# Side-chain replacements in a minibinder against Spiaf_1220

The target is the UPF0102 protein Spiaf_1220 from Spirochaetaceae.

Target sequence: MTEPEAAAARGRWGEIAATGYLQSCGHRILQNNYKRRTGEVDIISMDGDVIVCTEVKTWFGAGSDDLSRAVSPAKQRRICKTAAVFLLENPRYAGCGVRFDIILIGKDTGISHFSDAFQGAG

Starting binder sequence: MSEEEKRARAKAFLFYVEQKRKRGYKNIEVRHVFYGEIDSEVKELFSSLASKDPNVKVEFVRV

In silico complex, binder last:
Amino acid sequence: MTEPEAAAARGRWGEIAATGYLQSCGHRILQNNYKRRTGEVDIISMDGDVIVCTEVKTWFGAGSDDLSRAVSPAKQRRICKTAAVFLLENPRYAGCGVRFDIILIGKDTGISHFSDAFQGAG
Amino acid sequence: MSEEEKRARAKAFLFYVEQKRKRGYKNIEVRHVFYGEIDSEVKELFSSLASKDPNVKVEFVRV
């Protein structure tokens, strides 16, 4: 397995784990890895009548992502823009609230869930 | 837990609390979910960070 393939596998593991966690919380999963020119949203789900866009960060030791960049204003802006594209493409959700969550996952250190961690630009 | 991960989790925690305070939340909760034994360093880190602000609580949930 090449290093890029290994990194991709670790990311898939984290997103699978986060998806299962959100489902255990009662979320209905709408999309995984929603990508558009504006950016990407790792998980889009429904929590009651609220659309939840979740950013997932996975920790596996050396080479781990710098979380400060993951929550940077630029990243938040890209996530919010991409969520807006999702709503435009899926007008049946126009009346739903929108929330942006962050989930951190360590292989042996558990899941930290920061619900409603930032707001989209109005 | 590595020092890099500890620093990253602390940054996320503090960022989250700051954003919630700016938005006027009076009660701020961070949820940490674990399988089997809780990582003692995560527990100590988040408990210490939450102790600095009576409006901040950490919910530790075993699955």

All structures and binding changes described here are computational predictions, and none has been confirmed by measurement.

## Tyr16 to Leu and His32 to Lys

In the starting binder, Tyr16 lies against target Phe114, Ser115 and Ala117 and hydrogen-bonds to the Ser115 backbone. Binder His32, on a strand, hydrogen-bonds to target Thr109, Ile111 and Ser112. With both replaced, the candidate scores far below the start and yields no reliable complex. Removing two rings that combine packing with hydrogen bonding probably costs too much, although their shares cannot be separated.

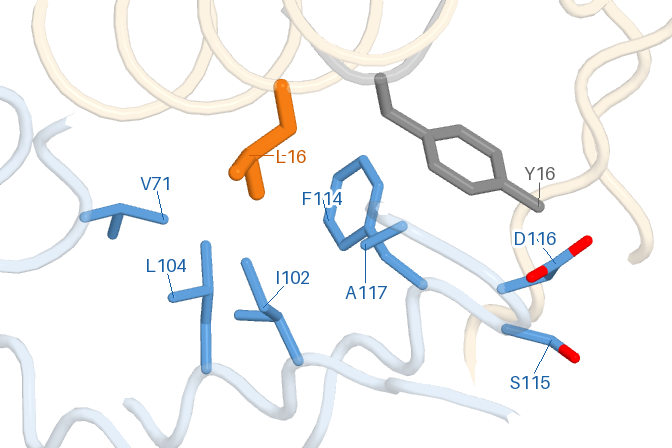
Tyr16 to Leu near target Phe114, Ser115 and Ala117, with the old side chain gray, the new one orange and target residues blue. Each close-up shows one of several predicted models, with close polar atoms joined by dashes; the text counts only contacts that most of the models share.

## Met1 to Val and Ala8 to Leu

Binder Met1 rests on target Thr109, and Ala8, in the first helix, contacts target Trp59 and Leu67. Computed binding goes down. Val1 keeps the Thr109 contact, while Leu8 keeps Trp59 but trades Leu67 for Ser64 and Asp66. In this setting the leucine faces polar groups, which may offer it little reward.

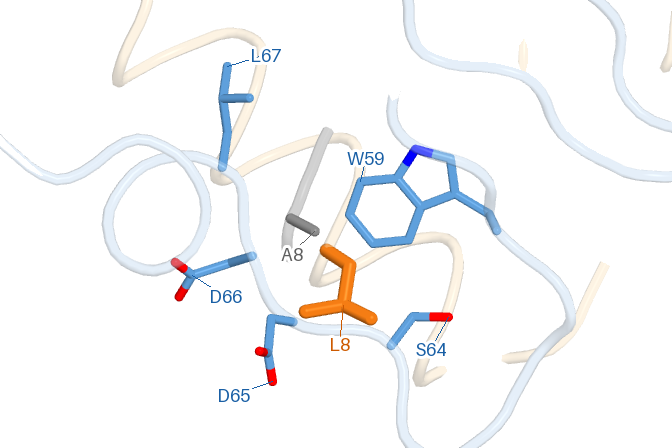
Ala8 to Leu beside target Trp59, Ser64, Asp66 and Leu67.

## Glu5 to Gln and Phe13 to Arg

Binder Glu5 touches target Trp59 and hydrogen-bonds to Thr109, while binder Phe13 meets target Phe114. The pair is predicted to be very harmful, and no dependable binding arrangement emerges. A charge beside Phe114 is a plausible cause, though losing the Glu5 carboxylate could also matter.

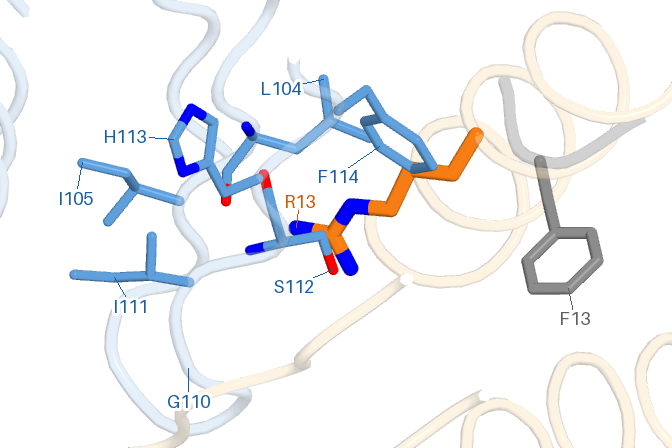
Phe13 to Arg near target Ser112 and Phe114, with the variant laid onto the earlier design's pose.

## Glu5 to Arg and Lys20 to Glu

These replacements reverse two binder charges: Glu5, which bonds to target Thr109, and Lys20, which forms a salt bridge with target Asp116 and bonds to the Ser115 backbone. The modelled interface deteriorates sharply, leaving the binder's placement uncertain. Glu20 would be expected to repel Asp116, and Arg5 cannot accept a hydrogen bond as glutamate does.

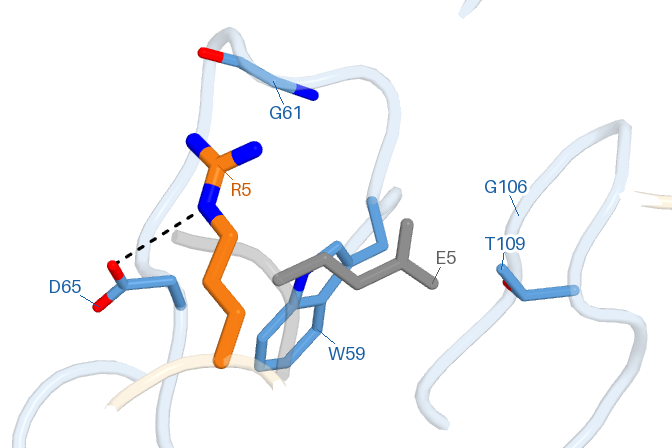
Glu5 to Arg near target Trp59 and Thr109.

## Ala8 to Met and Val42 to Leu

Binder Ala8 contacts target Trp59 and Leu67, and Val42, in the second helix, sits against target Thr109. The replacements are predicted to be harmless but bring no gain, so the start remains the current lead. Met8 reaches target Leu104 in place of Leu67, while Leu42 only grazes Thr109. Small gains and losses may cancel.

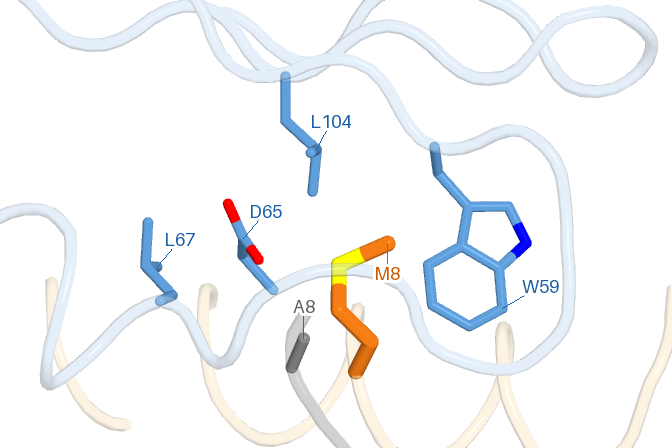
Ala8 to Met among target Trp59, Leu67 and Leu104.

## Phe46 to Tyr and Val63 to Gln

Phe46, in the binder's second helix, lies on target Ser112, whereas the terminal Val63 has no lasting target contact. The modelled interaction gets stronger, and this candidate becomes the current lead. Tyr46 keeps the packing and adds a hydrogen bond to Ser112, while Gln63 just brushes target Ser24. The new hydroxyl, paired with a polar partner, is the likelier contributor, though it is not tested alone. A few first-helix contacts lapse, including that of binder Ala12 with target Phe114.

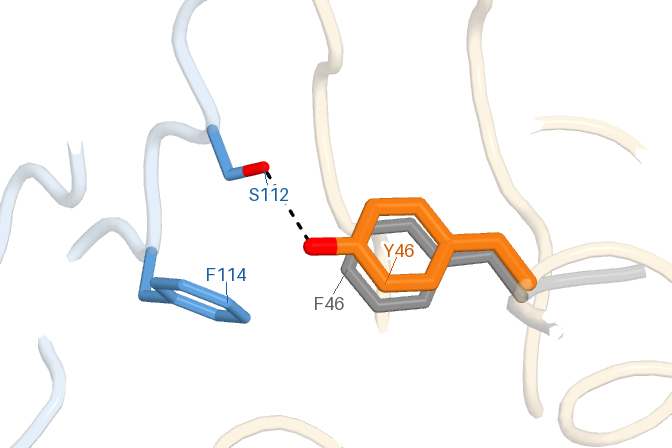
Phe46 to Tyr beside target Ser112 and Phe114.

## Arg23 to Asn, His32 to Ile and Tyr46 to Leu

Binder Arg23 forms a salt bridge and a backbone hydrogen bond with target Asp116, and binder His32 and Tyr46 both bond to target Ser112. The candidate scores far below the current lead, with no trustworthy complex to inspect. Aliphatic side chains cannot supply the Ser112 bonds and asparagine carries no charge, so several polar anchors probably disappear together.

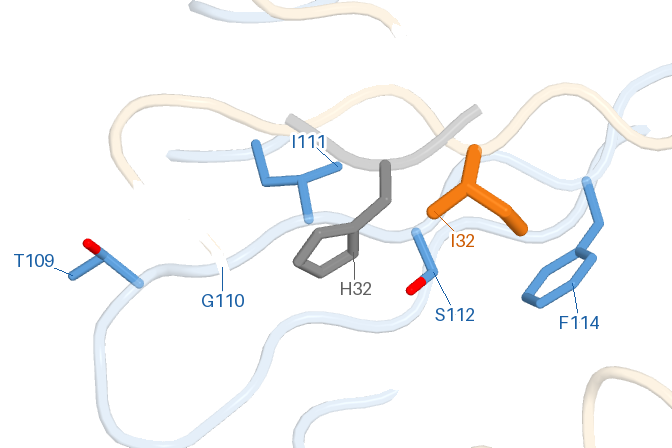
His32 to Ile near target Thr109, Ile111 and Ser112.

## Arg23 to Glu, Arg31 to Glu and Tyr35 to Phe

Binder Arg23 pairs with target Asp116, Arg31 makes a backbone-to-backbone bond with target His113, and Tyr35 skims target Ile111. Computed binding drops steeply. Glu31 retains the backbone bond and Phe35 settles against Ile111, but Glu23, despite bonding to target Gln119, places a negative charge near Asp116. Exchanging attraction for repulsion is the most likely explanation.

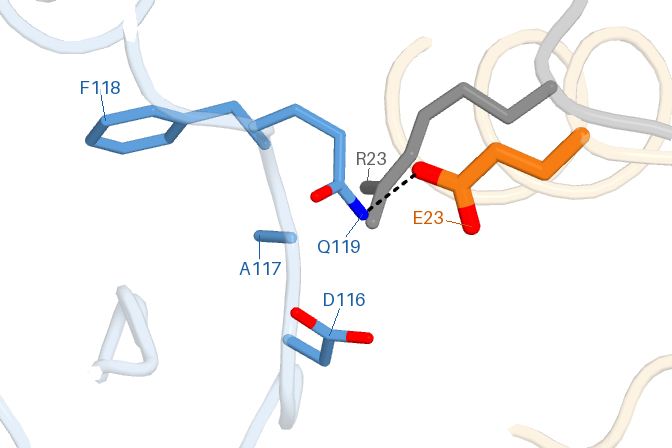
Arg23 to Glu beside target Asp116 and Gln119.

## Tyr16 to Phe and Arg31 to Phe

Binder Tyr16 bonds to the backbone of target Ser115, and binder Arg31 pairs its backbone with target His113. The modelled interaction gets weaker. Phe31 preserves the strand pairing, and Phe16 still contacts target Phe114 and Ala117 but loses Ser115. This suggests that the tyrosine hydroxyl matters, although the loss of Arg31 may contribute.

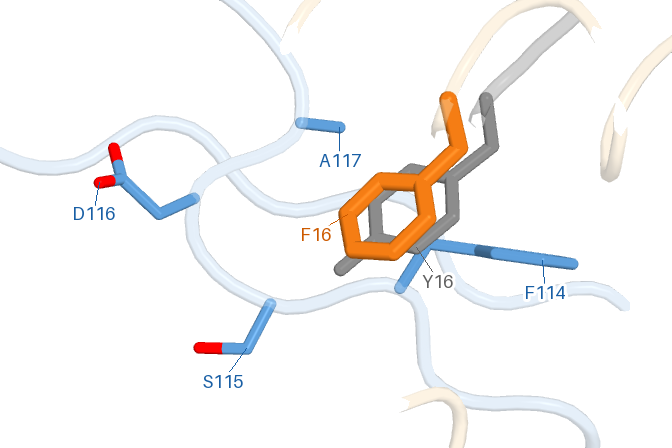
Tyr16 to Phe near target Phe114, Ser115 and Ala117.

## Arg9 to Lys and Arg31 to Glu

In the current lead, binder Arg9 touches target Leu104 and hydrogen-bonds to Thr109 and Ser112, while binder Arg31 pairs with target His113. The replacements are predicted to be harmful. Glu31 keeps its backbone bond, but Lys9 makes only glancing contacts. Giving up arginine's hydrogen bonds with little in return may explain the decline, as may the charge reversal at position 31.

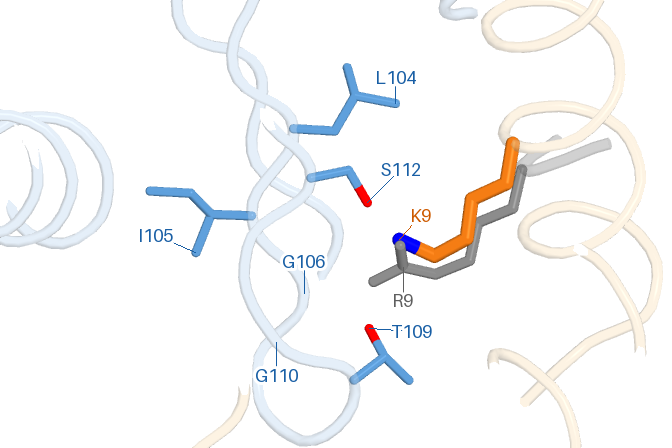
Arg9 to Lys near target Leu104, Thr109 and Ser112.

## Phe13 to Leu and Arg23 to Pro

Binder Phe13 now only grazes target Phe114, while binder Arg23 engages target Asp116 and Gln119. The modelled interface deteriorates greatly. Leu13 packs against Phe114, but Pro23 holds no persistent contact, and binder Tyr25 also loses its bond to Asp116. Proline removes the charge and may distort the end of the helix, making it the stronger suspect.

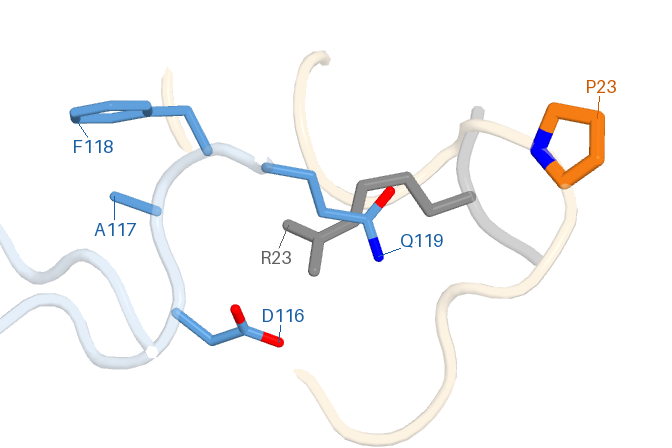
Arg23 to Pro near target Asp116 and Gln119.

## Arg9 to Ser, Lys11 to Tyr and Ala12 to Leu

All three sit in the binder's first helix. Arg9 bonds to target Thr109 and Ser112, Lys11 forms a salt bridge with target Asp66, and Ala12 touches target Leu67. Computed binding goes up, and the candidate becomes the current lead.

Leu12 reaches target Ile102, Leu104 and Phe114, and Tyr11 lies on target Leu67 and Ser68. Ser9 gives up both hydrogen bonds and only brushes target Leu104. Covering this hydrophobic patch apparently outweighs the lost polar contacts, and the small serine may make room, but no single replacement can be credited.

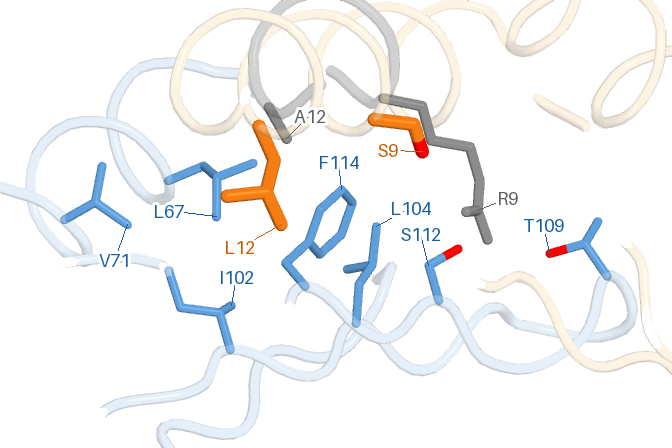
Ala12 to Leu and Arg9 to Ser near target Ile102, Leu104, Ser112 and Phe114.

## Glu4 to Asp and Tyr11 to Phe

Binder Glu4 contacts target Gly61, and binder Tyr11 covers target Leu67 and Ser68. Computed binding is essentially unchanged, and neither replacement is kept. Asp4 skims target Trp59, while Phe11 retains both contacts and adds target Val71. At position 11 the ring seems to matter more than the hydroxyl.

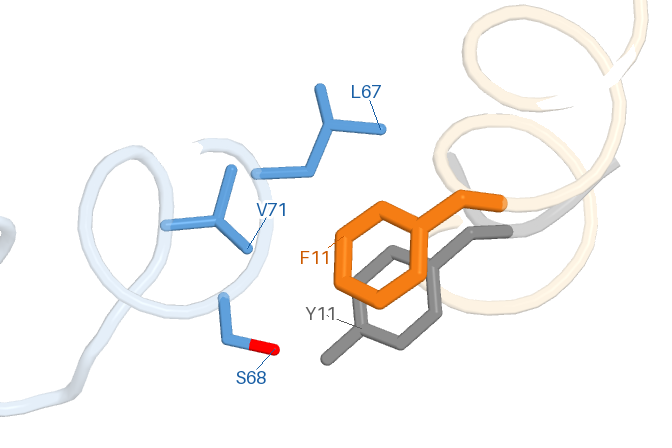
Tyr11 to Phe against target Leu67, Ser68 and Val71.

## Met1 to Ile and Gln19 to Ser

Binder Met1 and Gln19 make only faint contact with target Thr109 and Ala117, respectively. The candidate scores level with the current lead, which stays. Ile1 rests on Thr109 and Ser19 bonds to the Ala117 backbone, so here additional contacts do not translate into a predicted gain.

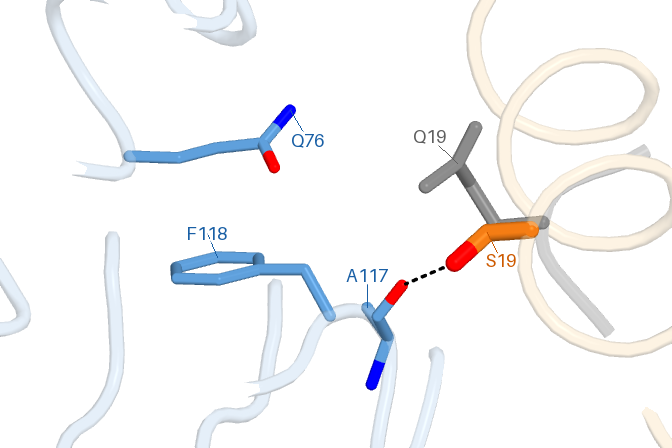
Gln19 to Ser near target Ala117 and Phe118.

## Glu5 to Lys and Val42 to Lys

Binder Glu5 touches target Trp59 and bonds to target Thr109, on which binder Val42 also rests. The modelled interaction weakens. Lys5 keeps Trp59 but loses the hydrogen bond, and Lys42 only brushes target Leu104, Thr109 and Ser112. Losing both holds on Thr109 is a reasonable explanation.

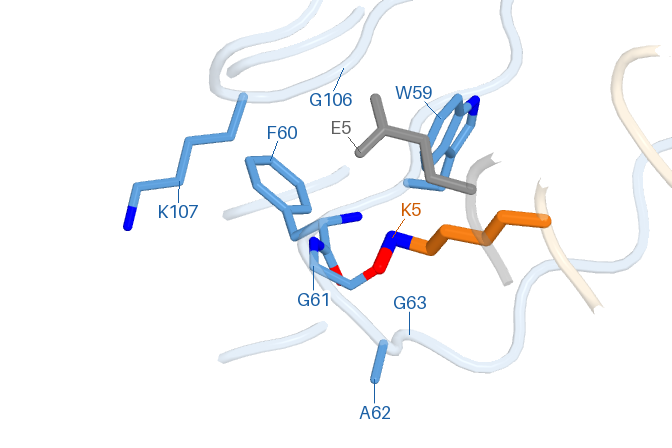
Glu5 to Lys near target Trp59 and Lys107.

## Ala8 to Leu and Val33 to Ala

Binder Ala8 now barely reaches target Leu67. Binder Val33 lies against target Tyr21 and pairs its backbone with target Ile111. The modelled interface improves, and this candidate becomes the current lead.

Ala33 keeps both interactions, and binder Arg31 gains a hydrogen bond to Tyr21, perhaps through the space freed. Leu8 contacts target Leu67 and Leu104, whereas in the earlier, unfavorable pairing with Val1 it faced Ser64 and Asp66. The remodelled helix may now steer it toward hydrophobic partners, although the accompanying replacement also differs.

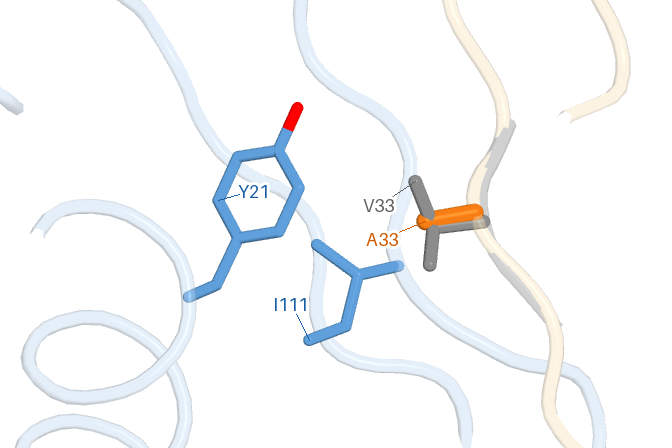
Val33 to Ala beside target Tyr21 and Ile111.

## The resulting design

This last candidate is the best overall. It scores far above the start, has a confidently predicted interface, and carries Leu8, Ser9, Tyr11, Leu12, Ala33, Tyr46 and Gln63.

Final binder sequence: MSEEEKRLSAYLFLFYVEQKRKRGYKNIEVRHAFYGEIDSEVKELYSSLASKDPNVKVEFVRQ

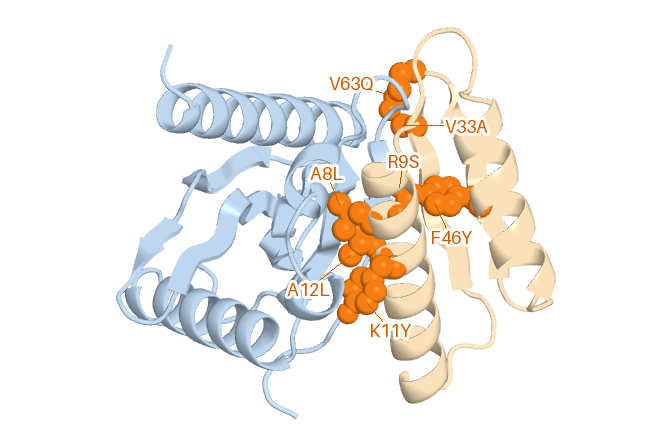
The final complex, with the target pale blue, the binder pale orange and side chains that differ from the start as orange spheres.

## What the target asks of a binder

The predictions favor hydrophobic cover over target Leu67, Ile102, Leu104 and Phe114, supplied by leucines at binder positions 8 and 12 and an aromatic ring at 11. Binder Phe13 and Phe15 extend this surface. The binder's strand pairs through its backbone with target Ile111 and His113, and alanine suffices at position 33.

Around that core, the models favor specific polar partners: binder Glu5 for target Thr109, binder His32 and Tyr46 for target Ser112, and binder Tyr16 for the backbone of target Ser115. Target Asp116 is met by the positive charges of binder Lys20 and Arg23, supported by Tyr25.

The predictions argue against acids facing Asp116, proline at binder position 23, charge at 13, basic residues at 5, and removal of hydrogen-bonding groups at 16, 32 and 46. Because the replacements come in groups, these preferences remain inferences.